# Tuning a nanobody against a transcobalamin-like domain

The starting design was a 122-residue nanobody, modelled with all three CDR loops against its target, a transcobalamin-like C-terminal domain-containing protein from Bacilli.

Target sequence: MKKWLFLMSASATLVACGTEATETAESINQANDLIEVTINVAVDGETIEDGSITSNVEEDAVLFDVMEASFDVEDEDGFITAINGYEQDEDANKYWLFDLNGEMAPVGAQDLELSDGDVVDFNLEELE

Starting nanobody: QVQLQESGGGLVQAGGSLRLSCAASGTISILLLSGWYRQAPGKERELVASIDVRGGTDYADSVKGRFTISRDNAKNTVYLQMNSLKPEDTAVYYCAVDDYRSGRYRGDFDYWGQGTQVTVSS

This is the structural model for those sequences.
Amino acid sequence: MKKWLFLMSASATLVACGTEATETAESINQANDLIEVTINVAVDGETIEDGSITSNVEEDAVLFDVMEASFDVEDEDGFITAINGYEQDEDANKYWLFDLNGEMAPVGAQDLELSDGDVVDFNLEELE
Amino acid sequence: QVQLQESGGGLVQAGGSLRLSCAASGTISILLLSGWYRQAPGKERELVASIDVRGGTDYADSVKGRFTISRDNAKNTVYLQMNSLKPEDTAVYYCAVDDYRSGRYRGDFDYWGQGTQVTVSS
């Protein structure tokens, strides 16, 4: 009986709980290597329903992958053609473009690696 | 592949004007960035003007107020209006573009024209 109580206090449960808590703390510490990014999605300059998110992603995450994880995205070879059912329309000269930190993005979404604090603004817009 | 054809170069007297055109053809989606560069003999190629897909422009200090870049997206054509030309503007002028589908930004544009000569006599 006394040995059983020490095994129940060994409560590998206590050790396992301690181990699980330690492992959880370590997992939380690994998650603290995440970066925070903000993504806004608009049509003709107006943010769509569920179009504004803040996401915690891996350091150097690729924007295209974050978009696929966060929205209903259609693409052609990594070039986004629809977001949440809003499709670009070449006959109307309307395209999905995005800005990075207030400036027009220099690369496509599949080539953009994100940094902490990045703000990405997608807009479906008519080009003049 | 995108092909660029410059036109509108030539000989002009100082104080005169020229308009350069750059027609893009081939497999094009949209032009994210278009630019005009120039290279005088014995000098490095320099940016003269650029225009982005939304009409935002940038100019070399030496041409501000004299040159105007514009584009016609329906024709995939970029223009450079050059006014008040000086002998120092004499160079080969090159058109350059980045297409939407080129995918990777670099220090140089993806596609370049063959160049058109502009000669400004004093």

Residues are numbered sequentially along each chain, not by an antibody scheme. In CDR1, Ile30 lay against the target's Tyr95 and Leu127. In CDR2, Asp52 and Val53 touched the target's Met104, while Arg54 formed salt bridges with its Asp99 and Glu125. CDR3 set Tyr100 and Arg101 on the target's Phe79, and Tyr105 on its Val107.

All structures and binding outcomes here were computed with a model, not measured. Each candidate added mutations to the best design so far, called the reference, and was compared with it.

## 1. I30L and G103D

Together, I30L and G103D raised predicted affinity. The nanobody's Leu30 covered the target's Tyr95 and Leu127, just as isoleucine had. In CDR3, a glycine that only grazed the target became an aspartate near the target's Asp111, a pairing that would normally repel. The pose shifted, and the nanobody's Tyr100 left Phe79. These contacts do not explain the gain, and neither mutation can be credited alone. Both were carried forward.

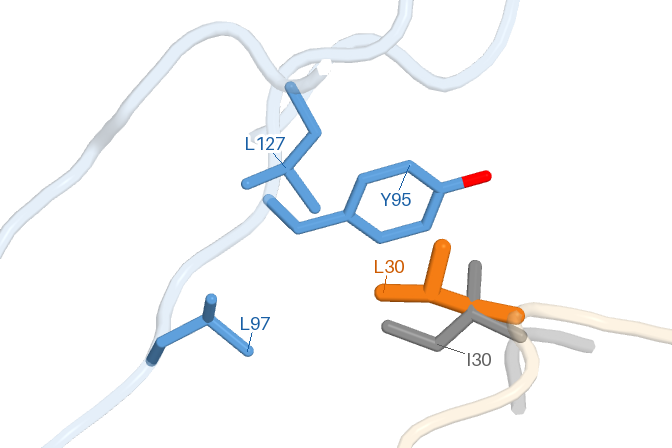
I30L beside the target's Tyr95, Leu97 and Leu127, with the old side chain in gray, the new one in orange and target residues in blue. Only one of the repeated predictions is pictured each time, with dashes for its possible hydrogen bonds; only those that persist from model to model count as bonds in the text.

## 2. D52M and R54M

The computed verdict on D52M with R54M was a large loss. In the reference, Asp52 rested on the target's Met104, and Arg54 paired with its Asp99 and Glu125. The variant could not be placed with confidence. Methionine is long but uncharged, so losing the salt bridges is a plausible cause, though D52M may have contributed. The reference stayed.

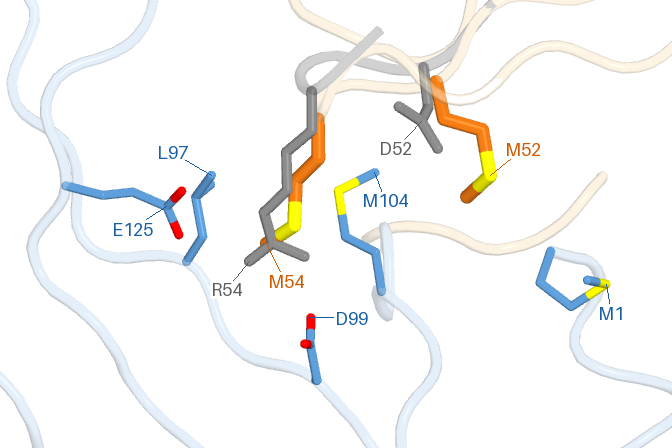
R54M and D52M laid onto the earlier pose, near the target's Leu97, Asp99, Met104 and Glu125.

## 3. L32I and Y105P

With L32I and Y105P, the nanobody was predicted to bind more readily. Its residue 32 only brushed the target's Leu97 and Met104, before and after. Tyr105 had by now been making little contact with the target's Val107, but proline packed against it. Next door, the nanobody's Arg106 settled on the target's Pro106 and gained a backbone-to-backbone hydrogen bond with it. Proline restricts the backbone and may have held CDR3 in a suitable shape. This became the reference.

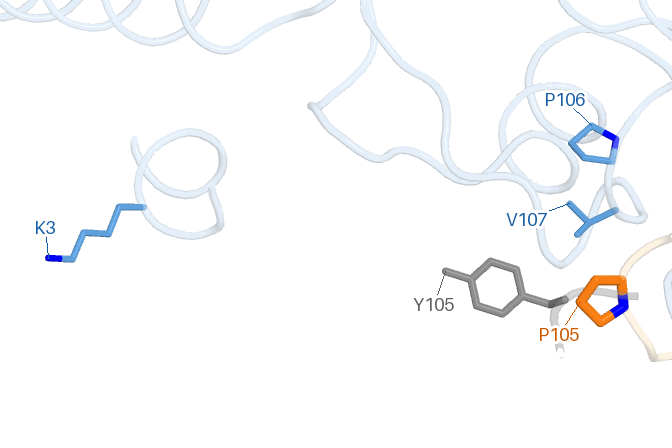
Y105P with the target's Pro106 and Val107.

## 4. R54W and Y100F

Against the new reference, R54W with Y100F sharply lowered predicted affinity. Arg54 had lain on the target's Leu97 while bridging to Asp99 and Glu125. Tyr100 had packed on the target's Tyr95 and Leu97 and hydrogen-bonded to the backbone of Trp96. The mutations removed a positive charge and a hydroxyl, and no reliable pose emerged. Either could have been responsible, and neither was kept.

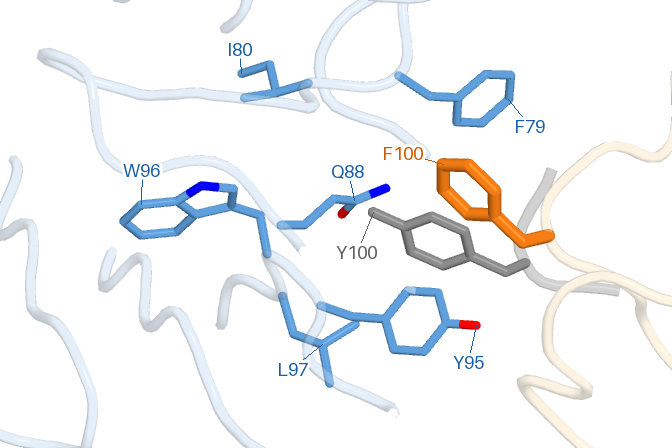
Y100F laid onto the earlier pose, near the target's Tyr95, Trp96 and Leu97.

## 5. P105Y

Restoring tyrosine with P105Y appeared unfavorable to binding in the model. The pose shifted, the nanobody's residue 105 moved from the target's Val107 to its Pro106, and Arg106 lost its backbone hydrogen bond. This isolated one half of candidate 3 and supported the idea that proline helps position its neighbor. Pro105 stayed.

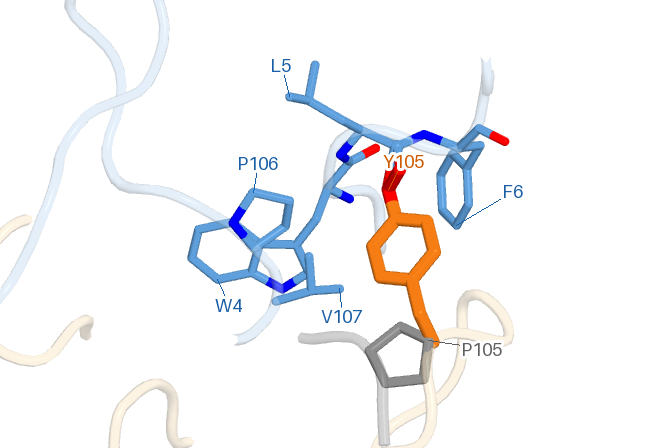
P105Y beside the target's Pro106 and Val107.

## 6. I32V and Y100R

The variant carrying I32V and Y100R was predicted to bind worse than the reference. The shorter Val32 grazed only the target's Met104. Arg100 kept a contact with the target's Tyr95 and hydrogen-bonded to Gln88, but gave up Leu97 and the bond to Trp96. The nanobody's Arg101 also lost a salt bridge to the target's Glu90. The new bond apparently did not compensate, although the two mutations cannot be separated. Both were dropped.

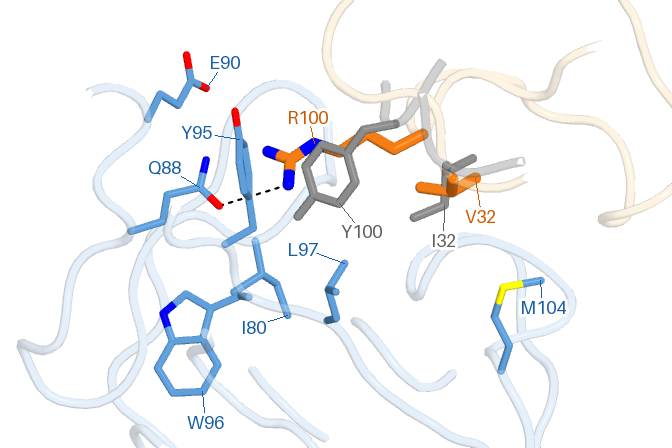
Y100R and I32V among the target's Gln88, Glu90, Tyr95, Leu97 and Met104.

## 7. R106G

R106G lowered predicted affinity. The nanobody's Arg106 had both packed and hydrogen-bonded with the target's Pro106, whereas glycine merely skimmed Val107. The pose shifted and Pro105 came off Val107, though Val53 gained contact with the target's Met104. Glycine can still make backbone hydrogen bonds, so the arginine side chain probably helped hold the loop where that bond could form. Arg106 was retained.

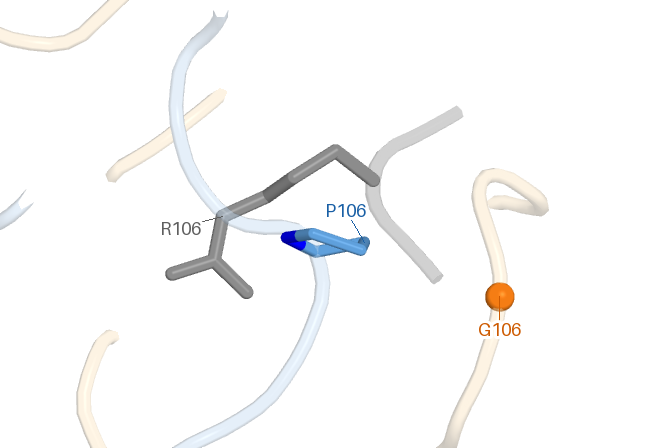
R106G near the target's Pro106, with the old binder laid onto the new pose.

## 8. I32L and Y100F

For I32L with Y100F, the computed verdict was a loss. The nanobody's residue 32 remained at the fringe of the interface. Phe100 kept the target's Leu97 but lost Tyr95 and the hydrogen bond to Trp96, and Arg101 again parted from the target's Glu90. A ring without its hydroxyl may have sat less well here, but I32L could share the blame. The reference was unchanged.

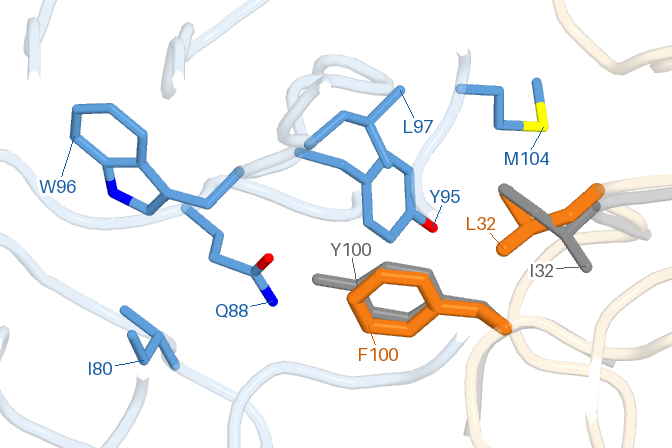
Y100F and I32L near the target's Tyr95, Trp96, Leu97 and Met104.

## 9. L30F and R106K

Given L30F and R106K, the nanobody was expected to bind less readily. Phe30 touched the same target residues as leucine, Tyr95 and Leu127. Lys106 found no stable contact, and Pro105 left the target's Val107. New contacts from Arg54 to the target's Met104 and from Tyr100 to its Gln88 seemingly did not make up for the loosened CDR3. Neither mutation was kept.

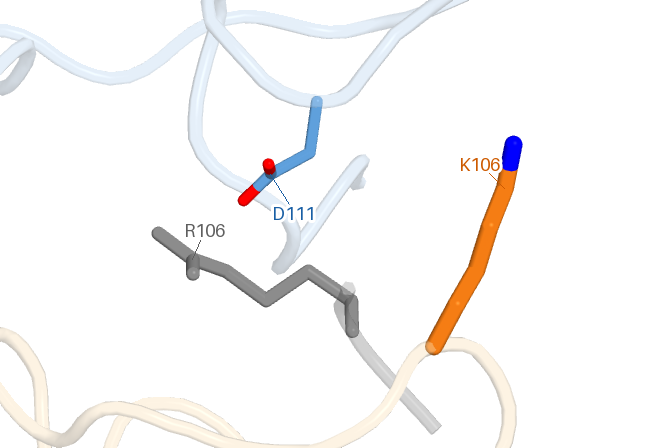
R106K and the target's Asp111, with the old binder laid onto the new pose.

## 10. L30W

Relative to the reference, L30W greatly lowered predicted affinity. Tryptophan still lay against the target's Tyr95 and Leu127, and the nanobody's Ile32 even gained packing on Met104, so the contacts alone do not account for the drop. One possibility is that this hydrophobic patch accommodates a compact aliphatic side chain better than a broad, rigid ring. Leu30 stayed.

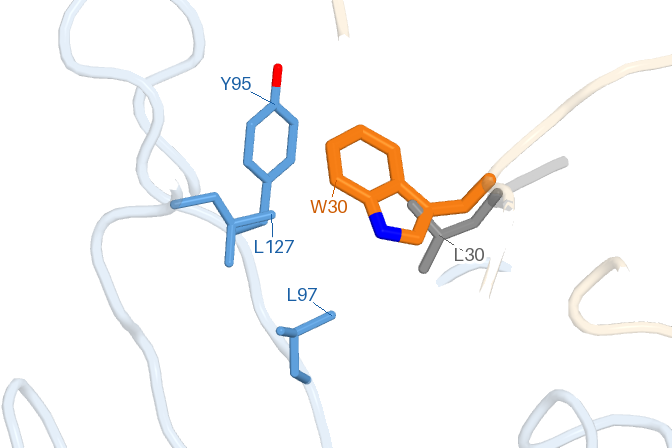
L30W by the target's Tyr95, Leu97 and Leu127, with the old binder laid onto the new pose.

## 11. R106K

On its own, R106K seemed unfavorable to modelled binding. Lysine still packed on the target's Pro106, but the backbone hydrogen bond disappeared, while the nanobody's Val53 picked up the target's Met104. Since the charge was preserved, arginine's longer reach and flat guanidinium group may be what suits this spot. The mutation was not kept.

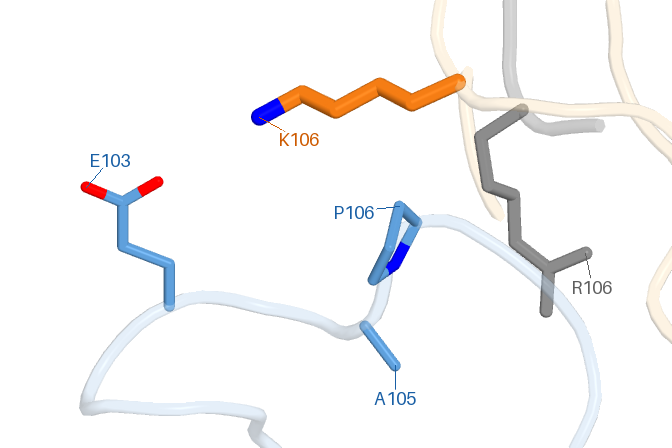
R106K with the target's Glu103, Ala105 and Pro106.

## 12. D52E and R106K

Binding of the D52E and R106K variant was predicted to be worse. Glu52 rested on the target's Met104, as aspartate had. This time Lys106 kept the backbone bond to the target's Pro106, but packed on Met104 instead, and Pro105 lost Val107. That bond was therefore no guarantee of a good result. Because R106K had also lost alone, the effect of D52E remained unclear. The reference stood.

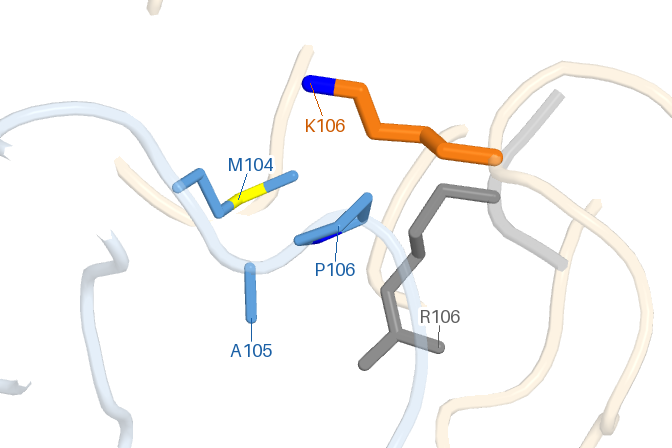
R106K alongside the target's Met104, Ala105 and Pro106.

## 13. R54W

By itself, R54W cut predicted affinity drastically. No trustworthy pose was found once the nanobody lost the arginine that paired with the target's Asp99 and Glu125. Tryptophan offers hydrophobic surface but no charge to balance two carboxylates. All three candidates that replaced Arg54 fared this way, suggesting that its salt bridges anchored the interface. Arg54 remained.

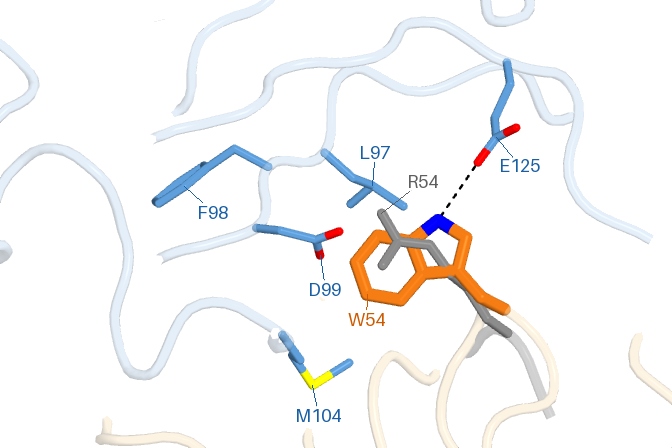
R54W near the target's Leu97, Asp99, Met104 and Glu125.

## 14. S29F and S102H

S29F with S102H drew a computed verdict of a loss. The nanobody's two serines had lightly touched the target's Tyr95 and Phe79, respectively. Phe29 made no lasting contact, and His102 still only grazed Phe79. The pose shifted, breaking Arg101's salt bridge to the target's Glu90 and Arg106's backbone bond. The added bulk apparently disturbed existing contacts without supplying new ones. Both serines were retained.

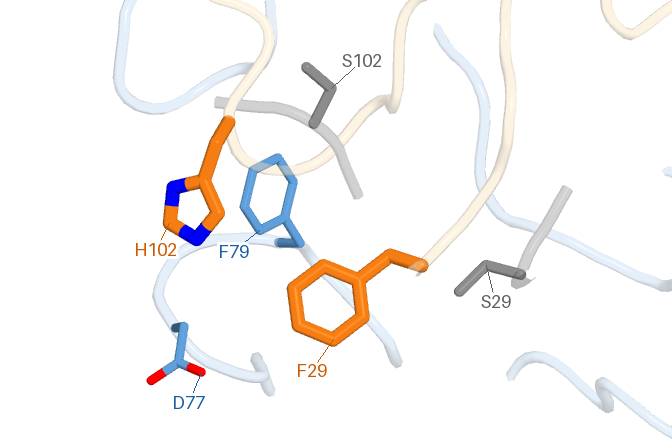
S29F and S102H with the target's Asp77 and Phe79.

## 15. Y100A

With Y100A, the nanobody was predicted to bind more readily. Tyrosine's contacts with the target's Tyr95, Leu97 and Trp96 vanished, and the pose shifted. The nanobody's Ala100, Ser29 and Leu30 now all packed on the target's Phe79, and Val53 reached Leu97. Arg101 lost its salt bridges to the target's Glu76 and Glu90, and Pro105 left Val107, so those contacts were dispensable in this pose.

Removing the ring probably made room for CDR1 to close around Phe79, which the bulky arginine and phenylalanine tried earlier would not have done. This became the reference.

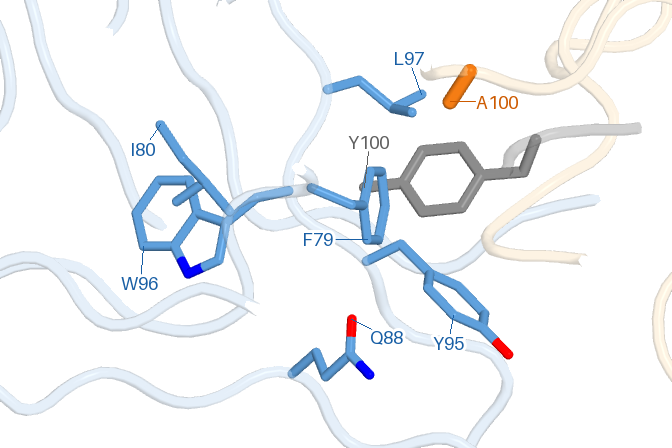
Y100A among the target's Phe79, Tyr95, Trp96 and Leu97.

## 16. D103K and R106T

Against this reference, D103K with R106T steeply lowered predicted affinity. Lys103 still touched the target's Asp111 and removed the like-charge pairing, but formed no salt bridge. Arg106 had packed on the target's Met104 and hydrogen-bonded to the backbones of Ala105 and Pro106, while threonine held no consistent contact. Arg101 also lost the target's Gly78, and Ser102 its backbone bond to Gly108. Earlier results point toward R106T, though D103K was never tested alone. Neither was kept.

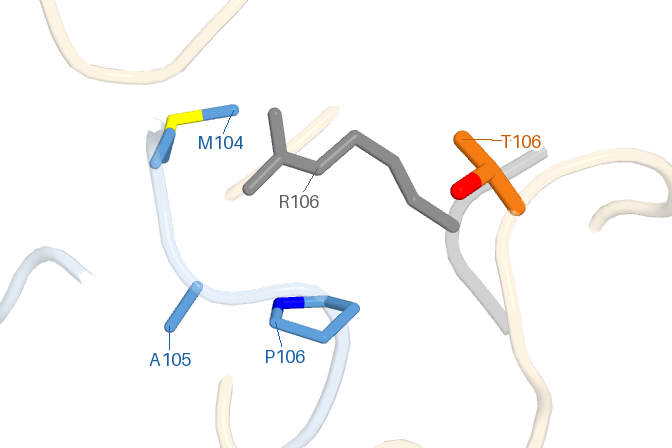
R106T beside the target's Met104, Ala105 and Pro106.

## The resulting design

Candidate 15 was the best overall, carrying I30L, L32I, Y100A, G103D and Y105P. It was predicted to bind far better than the starting nanobody, with a confidently modelled interface.

Final nanobody: QVQLQESGGGLVQAGGSLRLSCAASGTISLLILSGWYRQAPGKERELVASIDVRGGTDYADSVKGRFTISRDNAKNTVYLQMNSLKPEDTAVYYCAVDDARSDRPRGDFDYWGQGTQVTVSS

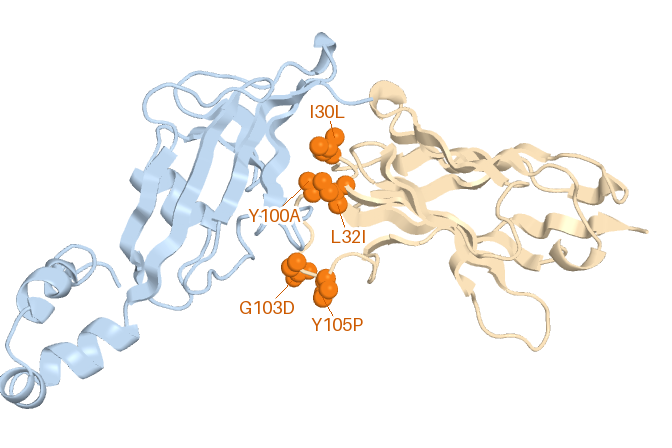
The final complex, with the target in pale blue, the nanobody in pale orange and side chains that differ from the start as orange spheres.

## What this target wants

The predictions favored two arginines on the nanobody. Arg54 paired with the target's Asp99 and Glu125, and Arg106 lay along its Met104 to Pro106 stretch. Proline at binder position 105 was preferred to tyrosine, probably because it shaped that loop.

They also favored compact side chains at the hydrophobic center: Leu30 against the target's Phe79, Tyr95 and Leu127, Val53 against Leu97 and Leu127, and a small alanine at position 100 beside Phe79. In the final pose, the nanobody's Arg101 bridged to the target's Asp77, and Ser102 bonded to the backbone of Gly108. The benefits of Ile32 and Asp103 were never isolated.

The changes to avoid, according to the predictions, were uncharged residues at binder position 54, large rings at 30, and replacements for Arg106, even lysine. Extra bulk at 29 and 102, tried together, was also disfavored.